Biochemist: The target is a DUF7352 domain-containing protein from Tsukamurella, possibly just one domain of it: MSRVVWKFTVPVTDRATVLMDAHLLKWLHVESAGPDMLTVWALVRPAADGNARRYVLHVHGTGHTLSERAGRHVGSVSWHGIKTTDLLAGPVAEPIVFVWHVFAETGTELGIGTAA

The starting antibody Fv is: VH: DVQLQESGPSLVKPSQTLSLTCSVTGDSVARNYWSWIRKFPGNRLEYMGYVDDRGEATYNPSLKSRISITRDTSKNQYYLDLNSVTTEDTATYYCANYFGKYWGQGTLVTVSA VL: DIVLTQSPATLSVTPGNSVSLSCRASQSVNQKLHWYQQKSHESPRLLIKYVNLLESGIPSRFRGRGRGTRFRLSINSVETEDFGMYFCQQADRPPFTFGGGTKLEIK

In silico complex, binder last:
Amino acid sequence: MSRVVWKFTVPVTDRATVLMDAHLLKWLHVESAGPDMLTVWALVRPAADGNARRYVLHVHGTGHTLSERAGRHVGSVSWHGIKTTDLLAGPVAEPIVFVWHVFAETGTELGIGTAA
Amino acid sequence: DVQLQESGPSLVKPSQTLSLTCSVTGDSVARNYWSWIRKFPGNRLEYMGYVDDRGEATYNPSLKSRISITRDTSKNQYYLDLNSVTTEDTATYYCANYFGKYWGQGTLVTVSA
Amino acid sequence: DIVLTQSPATLSVTPGNSVSLSCRASQSVNQKLHWYQQKSHESPRLLIKYVNLLESGIPSRFRGRGRGTRFRLSINSVETEDFGMYFCQQADRPPFTFGGGTKLEIK
């Protein structure tokens, strides 16, 4: 079966689930898609059997304990936003940066050189 | 090789519960994701929801207060229950796998007083 | 909900000619756009998944293309067995939604 790169949008959660009718070879890249969303790219081999396959990405903020099944680091992304705080003297707007570190779940990537 | 077959009543009265069974052969209900889709008169298709490989269901929000999708892995079946039906629920109901490769034949359910 | 708008509603064609059917999404579907055929008294049949991947057993005269929010299904040299309804579907985010369909009929 041919190899192809697919793109997915997932929420920022400790365990982001991706369903596909393909075999996952490797997570390739991640980018921010807003304050609570990520875009992720995967090298996959499409499957003909119609079966849903669940793959998990583990997403953690800086300083947070990694989940036990967080494996290979896929990438880290930043989202730059504005935080508005209402104070007695009036609203204050300040820049804020979120950094998310994304890991493939252990044992789920087949690898680029895997024969079909 | 994988086959799905809907079964259940073809006529249901308003306010009752519509209950359908999908029987699966050639694959295990426990191993995959399974869906219910319906087609209204006028050719409009609606994705109703699915049950996953852990037995947890996800529903179309338009139906969430009335719908239940469950399974019995020992019988290799999964089920649709739709409560409090009205004539607007008249449709052909299909079971299908999650990615839509295999579909049942469909069963017309008429909701009529 | 992501709305899929199919056009035209009805397309009349003489067998042997080629046609193209449109599906427009109200927002991006991240290439999770699928095409189904449904003939009278039959269940939907998956033709193309992920915009342009032909399902096993589907004739090569069917071809999908598109990007962003605009997608097309092409049928080269329409055969008599191809008449029926065609639906696009997005499966990117719940609730998954279908287009209103295009009826392909003999001219």

Structural biologist: All the structures and outcomes here come from computation, and none from laboratory measurement.

Biochemist: Numbering sequentially along each chain, what does heavy Y33F in CDR-H1 do?

Structural biologist: It comes out ahead in the prediction and becomes the template. Phenylalanine keeps the packing against target L19 and A52 but gives up tyrosine's hydrogen bond to target R54, while heavy F99 picks up target G50. The ring seems to matter here more than the hydroxyl.

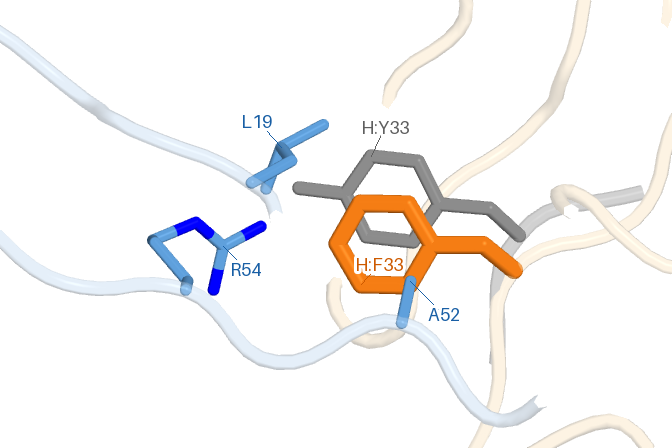
Heavy Y33F beside target L19, A52 and R54, with the old side chain gray, the new one orange and target residues blue. Only one of the repeated predictions is pictured each time, with dashes for its possible hydrogen bonds; a bond that most other predictions lack is treated as absent in the text.

Biochemist: What about heavy R54D + light L53F?

Structural biologist: Predicted binding is weaker, so the template stays. Heavy R54 sits near the like charges of target R15 and R54, and aspartate forms a salt bridge with the latter. In CDR-L2, light position 53 moves from target M1 and P46 to V4 and W6. That shift may outweigh the bridge, but neither swap is isolated.

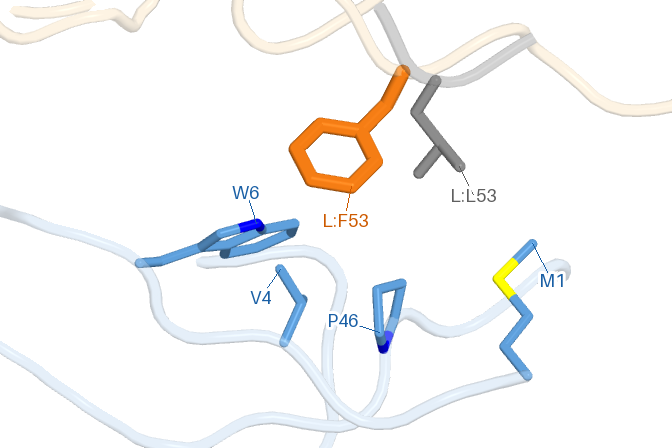
Light L53F with target M1, V4, W6 and P46.

Biochemist: How does heavy D53T + light D92R fare?

Structural biologist: It falls far behind in the prediction. Heavy D53 in CDR-H2 makes a salt bridge to target R54, which threonine cannot do, whereas light D92 has no consistent contact. The variant cannot be placed reliably, so the missing bridge is only a likely cause.

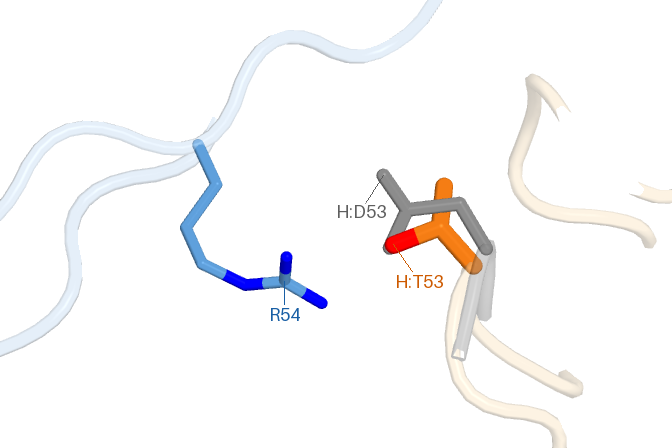
Heavy D53T laid onto the template's pose, beside target R54.

Biochemist: And heavy D53Y alone?

Structural biologist: Predicted binding is much weaker, again with no dependable pose. This time the loss belongs to a single swap, suggesting that a bulky neutral ring cannot replace the carboxylate facing target R54.

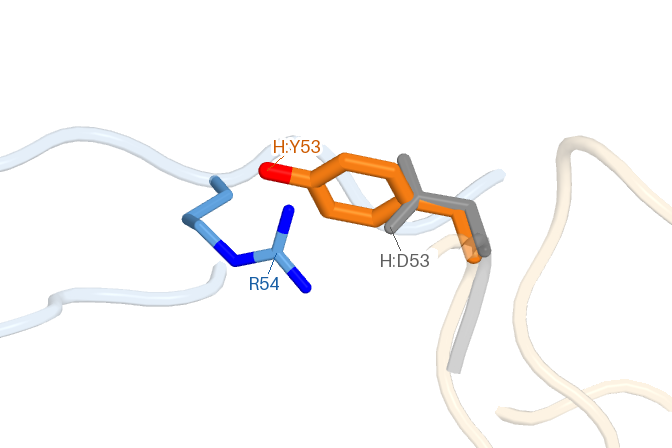
Heavy D53Y overlaid on the template's pose, near target R54.

Biochemist: What happens with heavy R54M + heavy F99W?

Structural biologist: The pair comes out far behind in the prediction, and its placement is uncertain. Methionine removes a like charge near the target's arginines. Heavy F99 in CDR-H3 nestles among target M20, D21, G50, N51 and A52, where tryptophan may be too large, though either swap could be responsible.

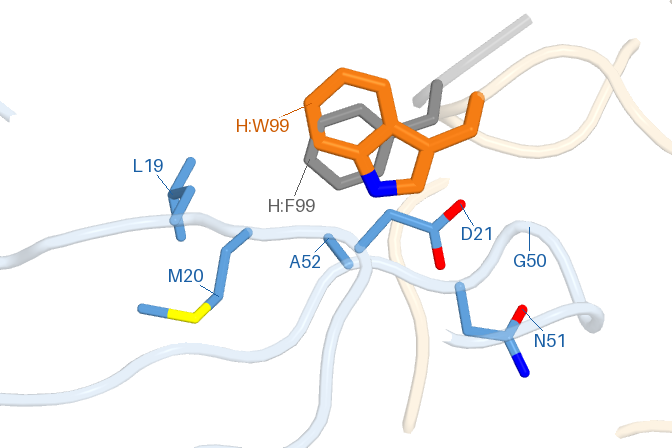
Heavy F99W among target L19, M20, D21, G50, N51 and A52.

Biochemist: Where does heavy K101L + light Y50L land?

Structural biologist: Far behind in the prediction, without a trustworthy pose. In the template, heavy K101 hydrogen-bonds to the backbone of target A48 and touches G50, while light Y50 rests on target W6 and D21. Leucine offers neither a side-chain donor nor an aromatic face, so both losses may count.

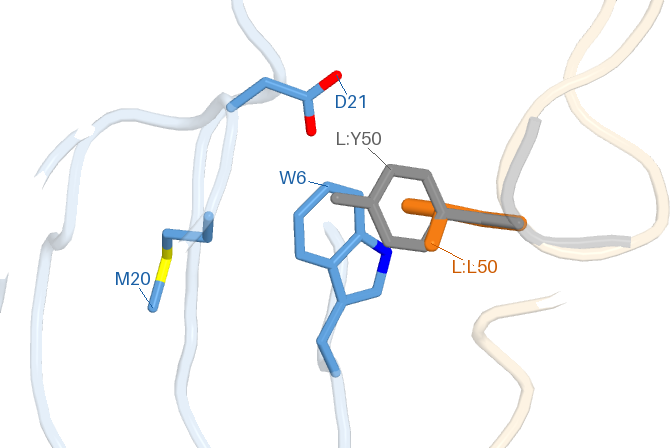
Light Y50L laid onto the template's pose, with target W6, M20 and D21.

Biochemist: What does heavy Y98Q + light Y50R give?

Structural biologist: Weaker predicted binding. Heavy position 98 keeps target A52 but loses L19, and light position 50 keeps target W6 but loses D21, despite arginine's complementary charge. Heavy F99 and light L53 also shed some packing. The rings probably cover this surface better than flexible polar chains do.

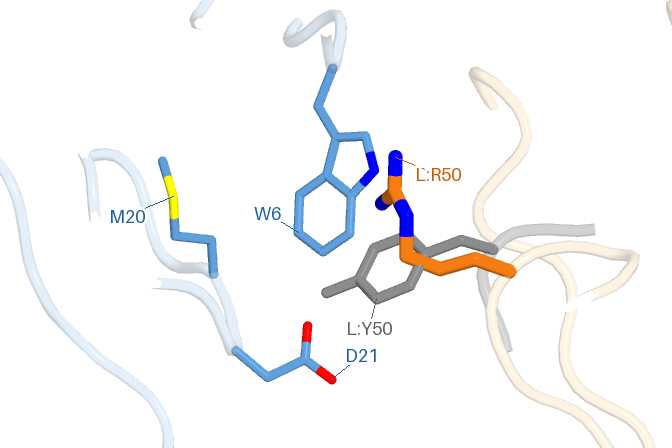
Light Y50R near target W6, M20 and D21.

Biochemist: How about light Q31N + light V51I?

Structural biologist: Predicted binding is stronger, and both swaps enter the template. In CDR-L1, light Q31 has no lasting contact, but the shorter asparagine settles against target W6. Light position 51 makes no steady contact with either side chain, and heavy F99 loses target G50. The new packing is a plausible explanation, although isoleucine could help indirectly.

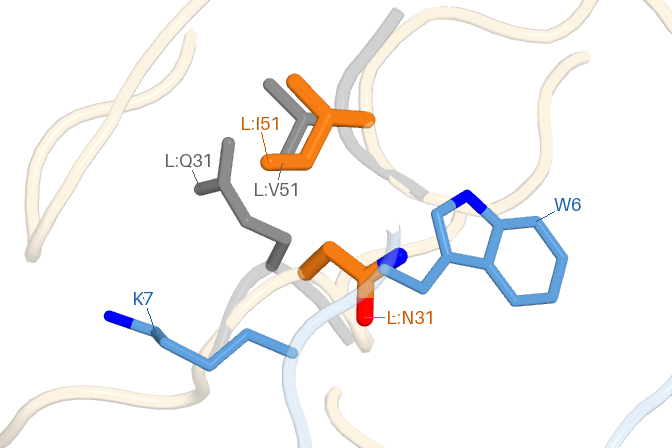
Light Q31N + light V51I with target W6 and K7.

Biochemist: What comes of heavy D53V + light Y50N?

Structural biologist: The prediction puts it far behind, with no reliable placement. Valine cannot keep the salt bridge to target R54. Asparagine removes a tyrosine that lies against target W6 and D21 and hydrogen-bonds to the D21 backbone. Both chains plausibly lose an anchor.

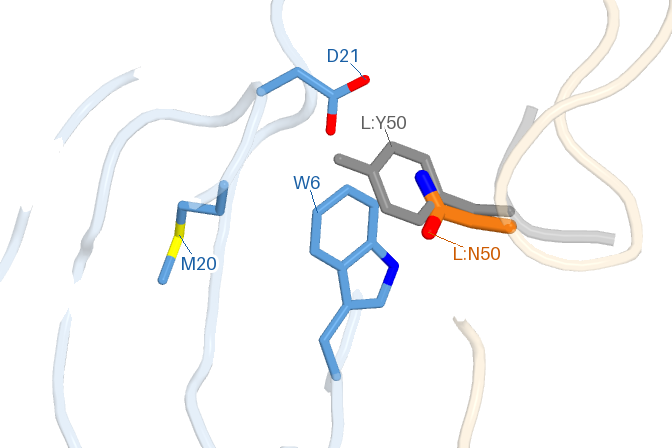
Light Y50N beside target W6, M20 and D21.

Biochemist: And the round with heavy D52V + heavy Y98T?

Structural biologist: Predicted binding weakens, and the antibody adopts a different pose. Heavy D52's salt bridge to target R54 disappears, as does heavy Y98's packing on target L19 and A52. Neither replacement finds a steady partner, so one or both originals may help set the orientation.

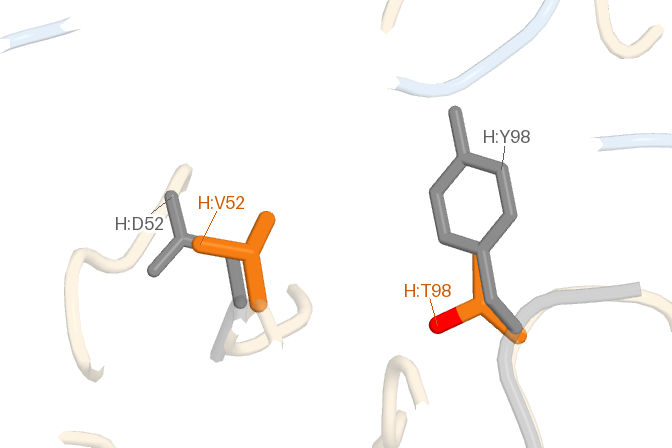
Heavy D52V + heavy Y98T, with the old binder laid onto the new pose.

Biochemist: What is the result of light K32Q + light Y50W?

Structural biologist: It comes out far ahead in the prediction and is the new template. Light W50 spreads across target W6, F8 and M20 and hydrogen-bonds to D21. Light Q32 only grazes target F8, giving up lysine's packing there and its bond to the target K7 backbone, which light N31 now engages. Light K49 gains packing on target D21, and light L53 on target W6, while heavy F99 loses target N51. The broad indole, with its hydrogen-bond donor, seems suited to a hydrophobic patch beside an acid, though glutamine may contribute.

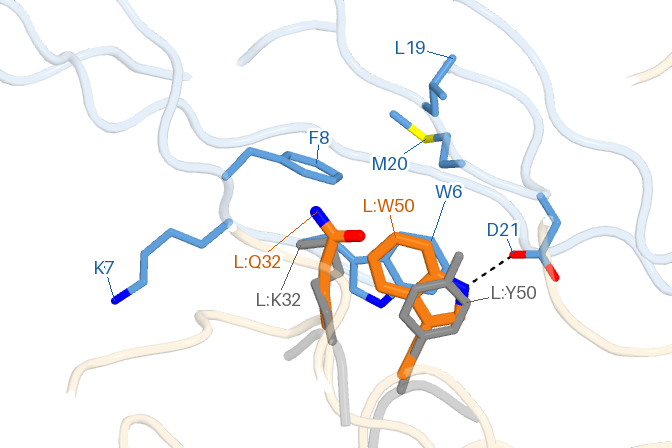
Light K32Q + light Y50W with target W6, K7, F8, L19, M20 and D21.

Biochemist: How does heavy D53E + heavy R54Y compare?

Structural biologist: It is about level in the prediction, so the template stands. Glutamate preserves the salt bridge to target R54, tyrosine leans on that arginine without a like charge, and heavy F33 now touches it too.

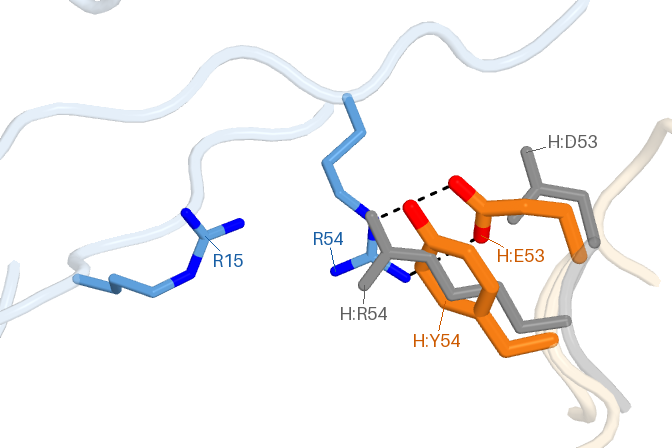
Heavy D53E + heavy R54Y near target R15 and R54.

Biochemist: And heavy R54Y by itself?

Structural biologist: Predicted binding is essentially unchanged, and the swap is not kept. Packing on target R54 persists, and the contacts don't explain why removing the like charge brings no gain. Together with the previous round, this suggests that glutamate serves about as well as aspartate at heavy position 53.

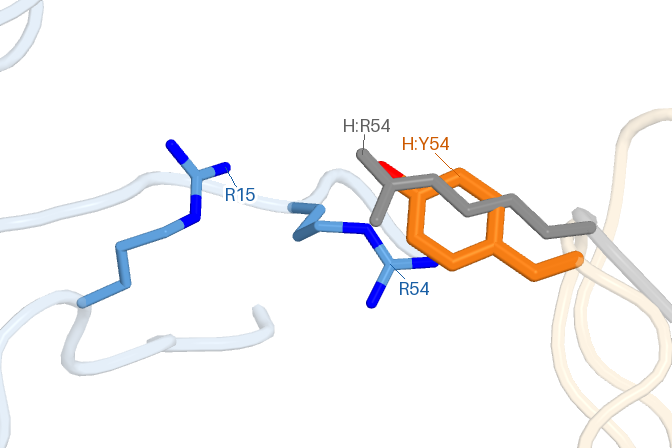
Heavy R54Y beside target R15 and R54.

Biochemist: What does heavy D53N + light K49I do?

Structural biologist: That pair comes out behind in the prediction. Asparagine reduces the salt bridge with target R54 to a hydrogen bond. Light K49, a framework residue, pairs with the charge of target D21 and bonds to the A47 backbone, whereas isoleucine just rests against target A48. Light W50 also loses its bond to target D21. Despite some new heavy-chain contacts, losing either charge pair could explain the result.

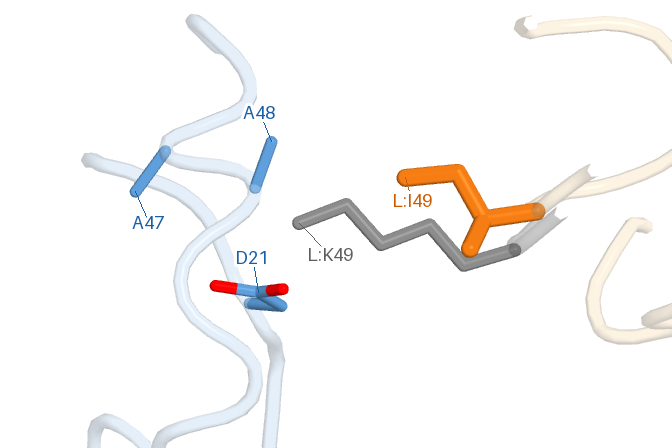
Light K49I with target D21, A47 and A48.

Biochemist: What about heavy R31S + light W50Y?

Structural biologist: Predicted binding is much weaker, and the template holds. Heavy position 31 has no stable contact before or after. The restored light Y50 reaches target W6 and D21 but not F8 or M20, and light K49 and L53 lose their added packing. This points to tryptophan as the main source of the earlier gain, although an indirect effect of the serine cannot be excluded.

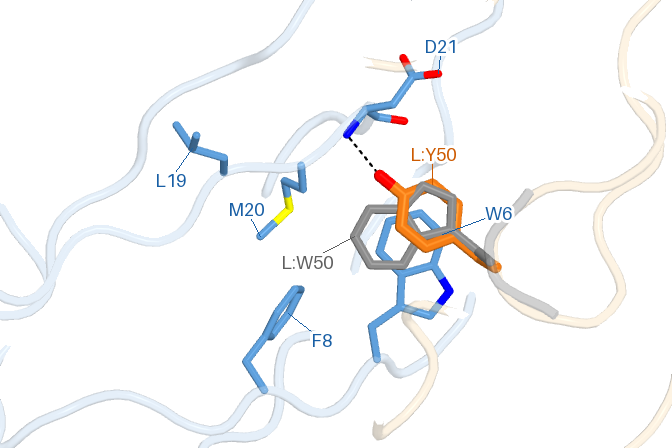
Light W50Y among target W6, F8, L19, M20 and D21.

Biochemist: Which design is best overall?

Structural biologist: The one carrying heavy Y33F + light Q31N + light K32Q + light Y50W + light V51I. Its predicted binding is far stronger than the starting design's, and its interface is modelled with confidence.

Its sequence is: VH: DVQLQESGPSLVKPSQTLSLTCSVTGDSVARNFWSWIRKFPGNRLEYMGYVDDRGEATYNPSLKSRISITRDTSKNQYYLDLNSVTTEDTATYYCANYFGKYWGQGTLVTVSA VL: DIVLTQSPATLSVTPGNSVSLSCRASQSVNNQLHWYQQKSHESPRLLIKWINLLESGIPSRFRGRGRGTRFRLSINSVETEDFGMYFCQQADRPPFTFGGGTKLEIK

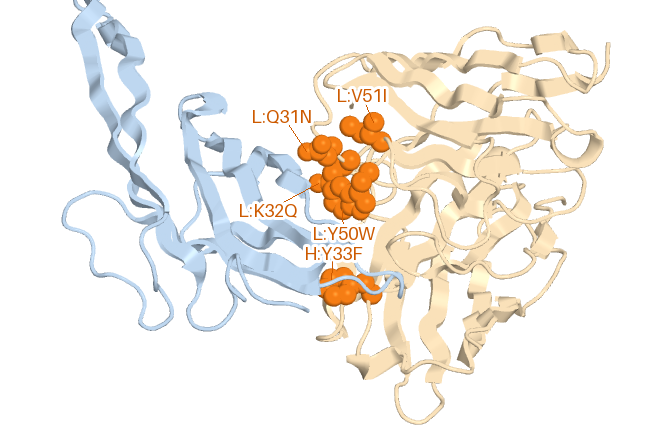
The final complex, with the target pale blue, the binder pale orange and side chains that differ from the start as orange spheres.

Biochemist: So what does this target want from a binder?

Structural biologist: On the light chain, the predictions favor tryptophan at position 50, covering target W6, F8 and M20, with lysine at 49 pairing with target D21 and asparagine at 31 against target W6 and K7.

On the heavy chain, they favor aromatic rings at 33, 98 and 99 around target L19 and A52, and acids at 52 and 53 facing target R54. Heavy N97 and K101 supply hydrogen bonds to the backbone of the target loop at G50 and A48, while heavy position 54 accepts arginine or tyrosine.

The clearest thing to avoid is losing the acid at heavy 53. Non-aromatic residues at light 50 or heavy 98, tryptophan at heavy 99, and hydrophobic replacements for light K49, heavy D52 or heavy K101 also accompany weaker predicted binding, though that evidence comes only from paired swaps.